Designing a nanobody against a DUF4365 domain-containing protein

A surface that mixes nonpolar side chains with charged ones and exposed backbone poses a chemical problem: a binder must cover the greasy parts without cutting polar groups off from water and leaving them unpaired. The site considered here, formed mostly by helices and loops of a DUF4365 domain-containing protein from Bacteroidota, is such a surface.

Target sequence: MAELNIIPECYVDTKVAEILGQAKGKYNHQKGCGNVANKMIRLNNSECLGIIDEDLNKGAKAAYFSEFNVVLQTESLILKIHKQRKHYLILIRPEIEKWLMNDANAIGINPSHKDYNLPADLQGFKEVTKIKDIDKNEGFKNFVKKLIREEAPSITTLKHWIGLFKNNELHTVK

Starting nanobody sequence: DVQLQASGGGSVQAGGSLRLSCVASQNVNLDYHAGWYRQVPGSQRERVALILYGSIFYAGSVEGRFTISRDNAKNSIYLQMNNLKPEDSAVYYCRAGSGRLYWGQGTQVTVSS

A model of the two together, with the target as the first chain:
């Protein structure tokens, strides 16, 4: 039910979020932050959660996002709430690929380990994750699941916030 | 690097209580990511309690019996363990950090019937 109200910006964000919410293929992927904003606006008074990369290098974000206030900001995540609607926005800092690599580093996990066989440098990592078949890449899936199982800090926070949203409890984050 | 020193373990009979402490060697923001985990030989380490950005989680097996807390002024994390059961016997580890997470050395808890 609430799965279509979780609106990730890019394909990689969508797959990470679906693994965390155990909702394979059920989230409402919208290409680009403008499309995320438009979908949220159309949901009007329905509770929804947008998930976008902060990615300050990509230029202007949708004007709708200026209507949100910061609830909590960390080095890796920002949670925002709309001033009037029950709309939430999570920004992944700085972007999903670096965010995943930072989480792995925080707990001493190397993407190039034989179980994952992913590039250990950011540029190489991005080249792998930008392909549309990333959901078929067993190494990438094993890597994300390892971060979850070992409770890496940012992915654990994001999993928690998605869970709270699905239970109508995200407003309790302070 | 941050060092975490866990203490307060020991032997206790079922139904008893223990209070674990974990002291960080430098300031970390214990409100963002601080927790207790436990491990028995031959099993994976499991989360017992976690403070995570305005929320506290407990494992289902300890909810209602254990309470995590922290004191940022003392750089300390605590676990109050009440109504202890033999299945709570384990090495308990604290974990915390403000970016990189660090593990404490662990403290043994043994609960006898």

Every structure and outcome here is computed rather than measured, so each effect on binding is at best a reasonable guess. Residues are numbered sequentially along each chain, not by an antibody scheme, and CDR1, CDR2 and CDR3 are the nanobody's variable loops. Each mutant is made from the best design so far, called the parent, and compared with it. The first parent is the starting nanobody, whose placement on the target is uncertain.

Is the Arg95Ile mutant, altered in CDR3, a stronger binder than the parent?

Prediction: No, weaker. The swap replaces a long, positively charged hydrogen-bond donor with a branched hydrocarbon. Losing that polar group may matter, but neither design is placed reliably enough for contacts to explain the result. The binder keeps Arg95.

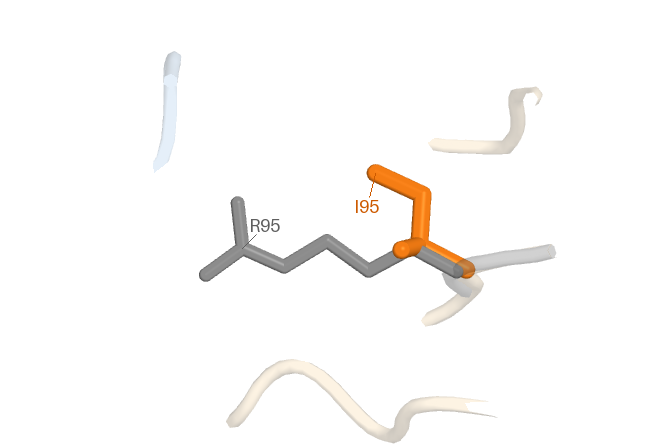
Arg95Ile is shown with the old binder laid onto the new pose, the old side chain gray and the new one orange; target residues, blue in close-ups, are too distant to be drawn here. Only one of the repeated predictions is pictured each time, with dashes for its possible hydrogen bonds; only those that persist from model to model count as bonds in the text.

Does pairing Arg95Lys with Arg100Tyr in CDR3 improve binding, or is it a liability?

Prediction: It's a liability. Lysine keeps the charge at position 95 but lacks arginine's flat, branched tip, while tyrosine trades the charge at position 100 for an aromatic ring. The mutant has no dependable pose, and the two effects cannot be separated. Both swaps are dropped.

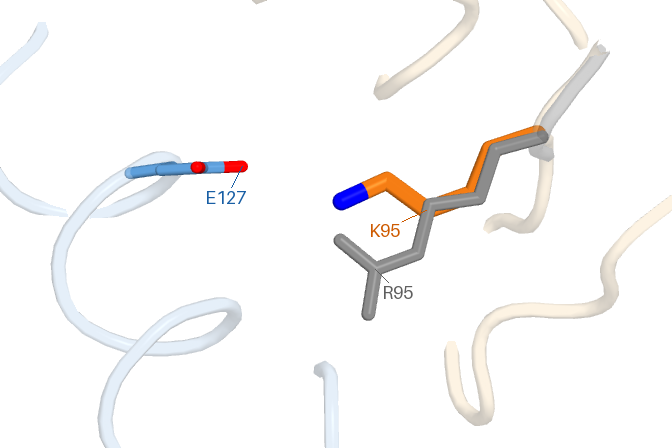
Arg95Lys is shown near target Glu127, with the old binder laid onto the new pose.

Does Leu52Phe, in CDR2, favour binding or disfavour it?

Prediction: It disfavours it. The side chain stays nonpolar but becomes larger and flatter, which suggests that greasiness alone is not enough here. With both poses uncertain, no particular clash can be blamed. Leu52 stays.

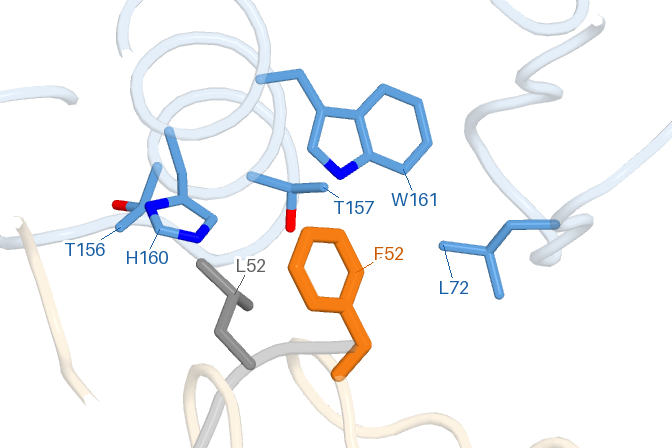
Leu52Phe is shown with target Leu72, Thr156, Thr157, His160 and Trp161.

Do Leu52Val in CDR2 and Leu101Phe in CDR3 strengthen the binder's hold on the target?

Prediction: No, modelled binding gets weaker. One leucine becomes shorter and branches closer to the backbone, and the other becomes a bulky ring. Either change of shape could be responsible, and there are no trustworthy contacts to decide between them. The parent is unchanged.

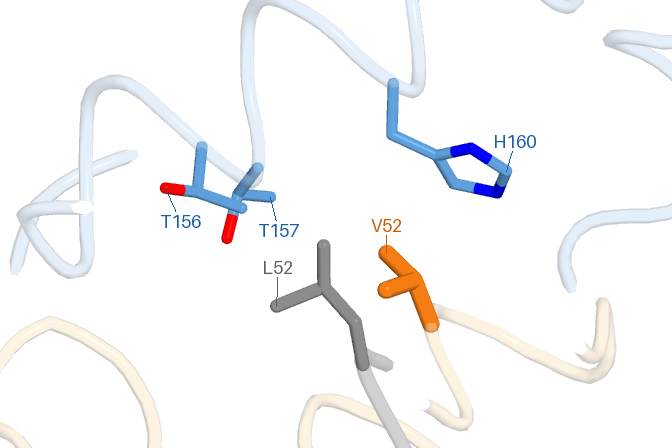
Leu52Val is shown with target Thr156, Thr157 and His160.

In terms of binding, is the CDR1 mutant His33Gln an improvement or a regression from the parent?

Prediction: A regression. Glutamine can still form hydrogen bonds, but it puts a flexible chain in place of a flat ring. The ring may therefore be useful, although the pose is too doubtful to show how. The swap is not kept.

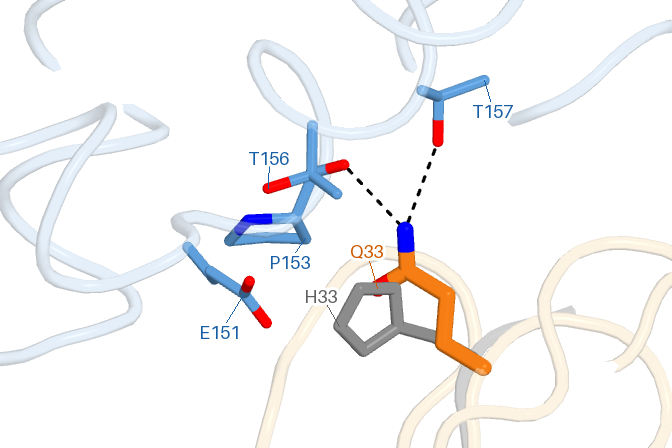
His33Gln is shown with target Glu151, Pro153, Thr156 and Thr157.

Is the mutant carrying Asn29Asp and His33Phe, both in CDR1, a stronger binder than the parent?

Prediction: No, it is expected to be weaker. Phenylalanine keeps a ring at position 33 but gives up side-chain hydrogen bonding, and aspartate adds a negative charge at position 29. The binder's placement remains unresolved, and this mutant alone cannot say which swap costs more. Neither is carried forward.

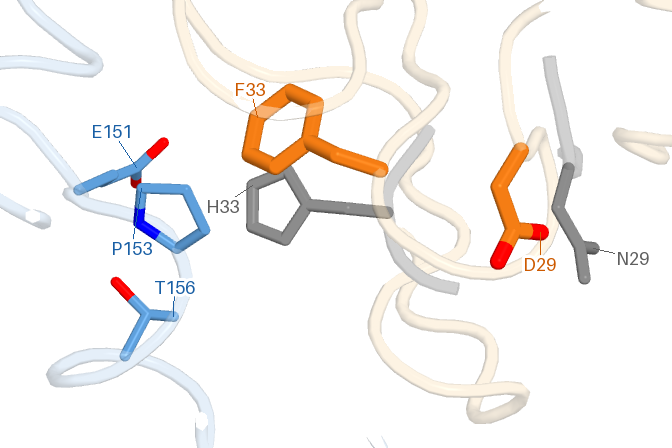
His33Phe and Asn29Asp are shown with target Glu151, Pro153 and Thr156.

Does combining Ser55Met in CDR2 with Leu101Tyr in CDR3 improve binding, or is it a liability?

Prediction: It improves binding, and the model now gives the nanobody a well-defined place on the target. Binder Met55 rests against target Val173. Binder Tyr101 lies against target Pro153, and its backbone forms a hydrogen bond with the backbone of target Ala106.

Methionine plausibly reaches nonpolar surface that a short, polar serine cannot, whereas the backbone bond does not in itself require tyrosine. Since the swaps arrive together, neither can take the credit yet. Both go into the new parent.

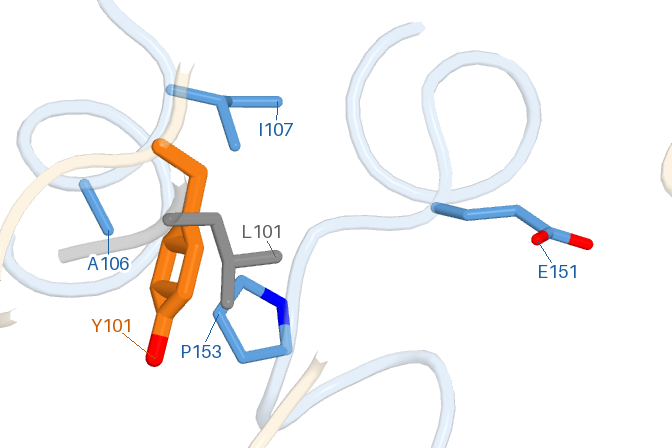
Leu101Tyr is shown with target Ala106, Ile107, Glu151 and Pro153.

Does His33Tyr, in CDR1, favour binding or disfavour it?

Prediction: It favours it, by a large margin. Like the histidine before it, binder Tyr33 hydrogen-bonds to the backbone of target Glu151 and sits against target Pro153. The differences lie around it: binder Leu52 gains contact with target Pro153, binder Met55 with target His160, and binder Tyr101 with target Ala106. Meanwhile, binder Arg95 loses a hydrogen bond to the backbone of target Glu151.

A reasonable inference is that the longer tyrosine makes its bond while letting the neighbouring loops settle more closely. Aromatic rings also fit well against proline. Tyrosine offers both a ring and a hydrogen-bond donor, whereas glutamine and phenylalanine each offer only one, although those were tried in the starting design and phenylalanine came with a second swap. Tyr33 joins the parent.

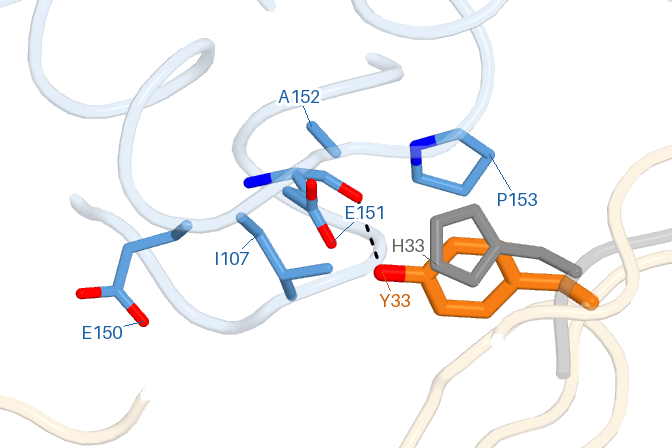
His33Tyr is shown with target Ile107, Glu150, Glu151, Ala152 and Pro153.

Do the CDR2 swaps Leu52Gln and Phe57Met strengthen the binder's hold on the target?

Prediction: No, computed binding gets far weaker. In the parent, binder Leu52 nestles against target Pro153, Thr156 and Thr157. Gln52 still touches both threonines and adds hydrogen bonds to Thr157 and the Pro153 backbone. Binder Met57 meets target His160, as Phe57 does. Elsewhere, binder Arg95 regains its bond to the target Glu151 backbone, but binder Tyr53 loses both its hydrogen bond and its packing with target Glu75.

Extra hydrogen bonds need not help, because a polar group must give up water to make them. That cost, the loss of the ring at position 57 or the disturbance of Tyr53 could each contribute. Both swaps are discarded.

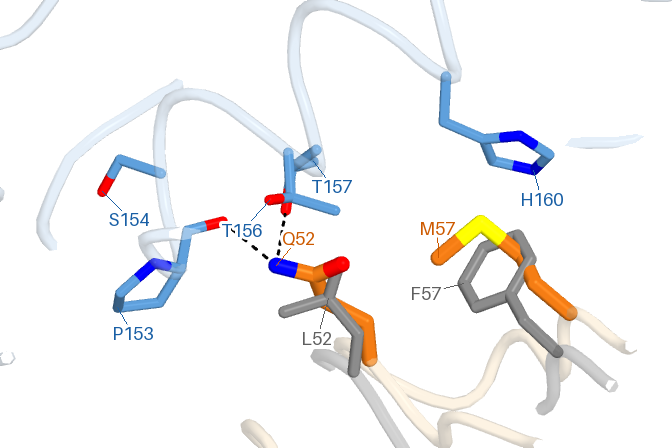
Leu52Gln and Phe57Met are shown with target Pro153, Ser154, Thr156, Thr157 and His160.

In terms of binding, is the mutant with Leu52Gly and Phe57Val an improvement or a regression from the parent?

Prediction: A large regression, and the binder no longer has a reliable placement. Glycine removes the side chain that covers target Pro153, Thr156 and Thr157, and it may loosen CDR2. Valine has much less surface to offer target His160 than phenylalanine does. Lost packing is a likely cause, though its share at each position is unknown. The parent keeps Leu52 and Phe57.

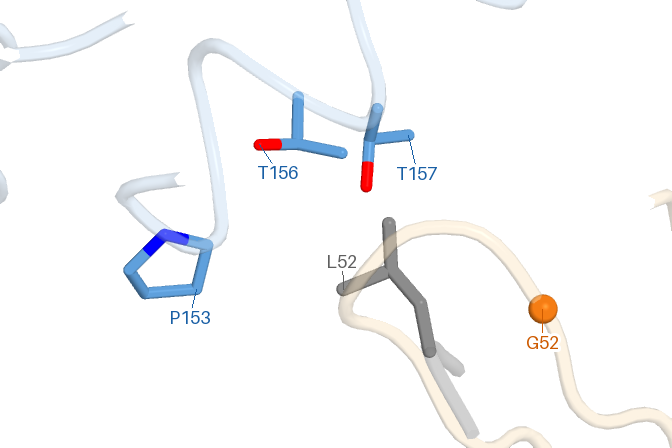
Leu52Gly is shown with target Pro153, Thr156 and Thr157.

Is the mutant with Phe57Tyr in CDR2 and Tyr101Asn in CDR3 a stronger binder than the parent?

Prediction: No, far weaker. In the parent, binder Phe57 leans on target His160, while binder Tyr101 covers target Ala106 and Pro153 and makes its backbone bond to Ala106. The mutant's pose is too uncertain to show what survives. A small, polar asparagine probably suits that nonpolar patch poorly, but the added hydroxyl at position 57 could also be at fault. Neither swap is retained.

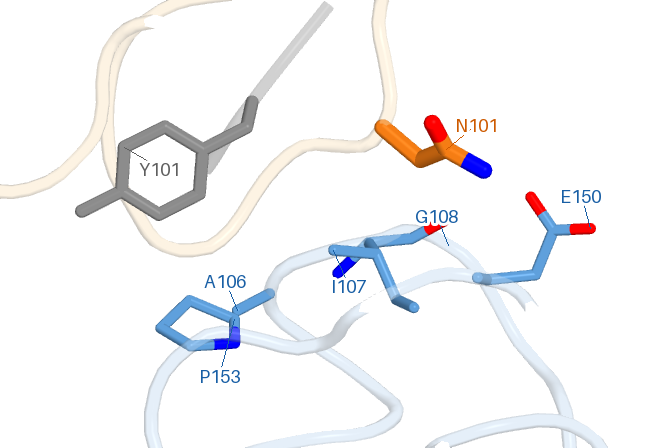
Tyr101Asn is shown with target Ala106, Ile107, Gly108, Glu150 and Pro153, the mutant laid onto the parent's pose.

Does pairing Met55Thr in CDR2 with Arg95His in CDR3 improve binding, or is it a liability?

Prediction: It's a serious liability. The parent's Met55 touches target His160, and its Arg95 donates a hydrogen bond to the backbone of target Glu150. Both replacements are shorter, and histidine is usually uncharged, so they may fail to reach or satisfy those partners. No dependable pose is available to confirm this or to divide the blame. Met55 and Arg95 stay.

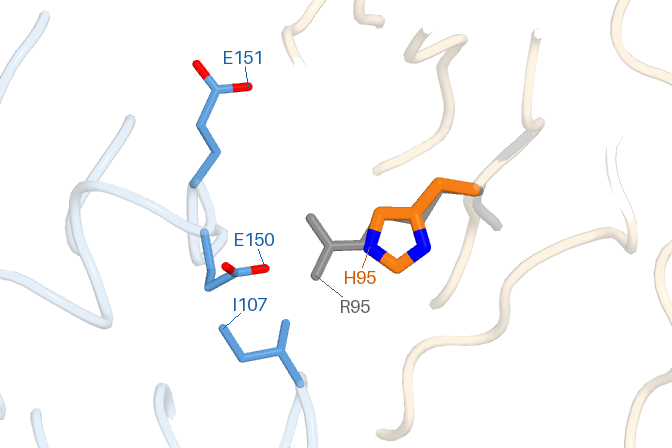
Arg95His is shown with target Ile107, Glu150 and Glu151, the mutant laid onto the parent's pose.

Does Tyr101Leu, which restores the original CDR3 residue, strengthen the binder's hold on the target?

Prediction: Yes, it strengthens modelled binding. Binder Leu101 keeps the backbone bond to target Ala106 and the contact with target Pro153, though it gives up tyrosine's packing against Ala106. Binder Tyr32 and Tyr53 now also reach Pro153, and binder Met55 shifts from target His160 to Thr157.

Leucine may be large and nonpolar enough to cover the proline, yet compact enough to let the other loops close in. That would fit the poorer mutants containing phenylalanine or asparagine here, though both carry second swaps. It also suggests that Ser55Met drives the earlier joint gain, even though it is not tested alone. Leu101 goes into the new parent.

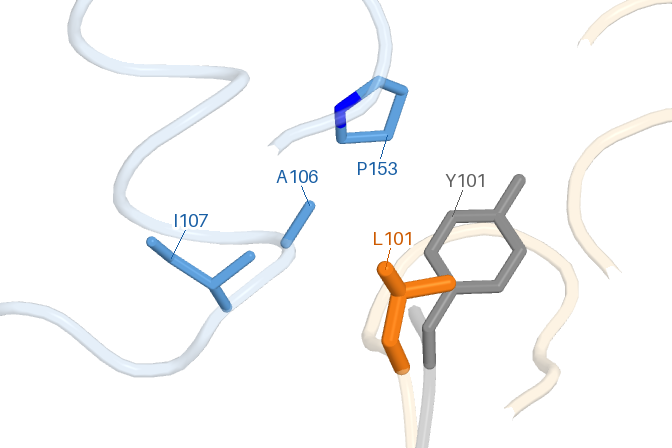
Tyr101Leu is shown with target Ala106, Ile107 and Pro153.

In terms of binding, is Asn29Asp on its own an improvement or a regression from the parent?

Prediction: Neither; it performs about on par. Neither residue makes a lasting contact with the target from this CDR1 position, so the new charge presumably has little to act on. This hints that His33Phe is the costly half of the earlier pair, although the parent differs. Asn29 stays.

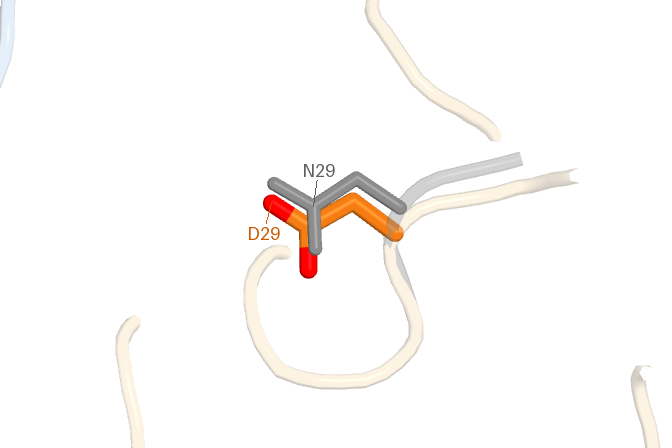
Asn29Asp is shown, with no target residue near enough to be drawn.

Does Tyr32Arg, in CDR1, favour binding or disfavour it?

Prediction: Neither, it seems. Binder Tyr32 rests against target Pro153, whereas Arg32 forms a salt bridge with target Glu75. The new charge pair may simply offset the lost packing, since salt bridges near water often bring little net gain. The parent keeps Tyr32.

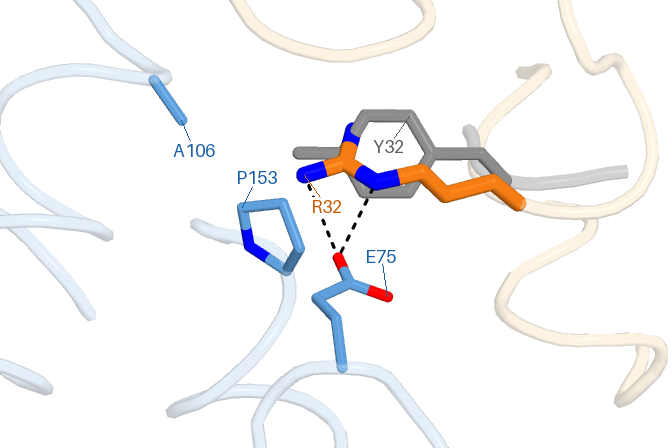
Tyr32Arg is shown with target Glu75, Ala106 and Pro153.

The best design overall is the starting nanobody with His33Tyr and Ser55Met, position 101 having returned to leucine. It is predicted to bind far better than the start, and its interface is modelled with confidence.

Final sequence: DVQLQASGGGSVQAGGSLRLSCVASQNVNLDYYAGWYRQVPGSQRERVALILYGMIFYAGSVEGRFTISRDNAKNSIYLQMNNLKPEDSAVYYCRAGSGRLYWGQGTQVTVSS

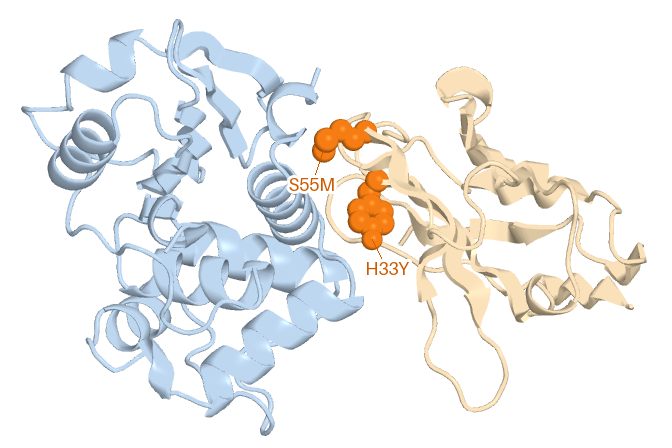
The whole final complex is shown with the target pale blue, the binder pale orange, and the side chains introduced by His33Tyr and Ser55Met as orange spheres.

What does this target want from a binder?

The predictions favour surrounding target Pro153 with rings and nonpolar side chains, supplied here by binder Tyr32, Tyr33, Leu52, Tyr53 and Leu101. The clearest preferences are for tyrosine at position 33, where a ring and a donor engage the proline and the target Glu151 backbone together, and for leucine over tyrosine at position 101, whose backbone pairs with target Ala106. In CDR2, the favoured design has a leucine at 52 against target Thr156 and Thr157, a long nonpolar methionine at 55 against target Leu72 and Thr157, and a phenylalanine ring at 57 against target His160.

Polar contacts border this patch. Binder Arg95 reaches the target Glu150 backbone, and binder Tyr53 hydrogen-bonds to target Glu75. From the nanobody framework, Tyr37 hydrogen-bonds to target Glu151, Arg47 forms a salt bridge with the same glutamate, and Gln44 bonds to target Arg149. Of these, only Arg95 is probed by swaps.

The predictions argue against replacing binder Arg95, changing the size or polarity of Leu52, or leaving position 33 without its ring or its donor. Replacing Phe57, shortening Met55 and putting a small polar residue at 101 also look unfavourable, though that evidence comes only from paired swaps. Adding a charge at binder position 29 or 32 is tolerated but brings no predicted gain.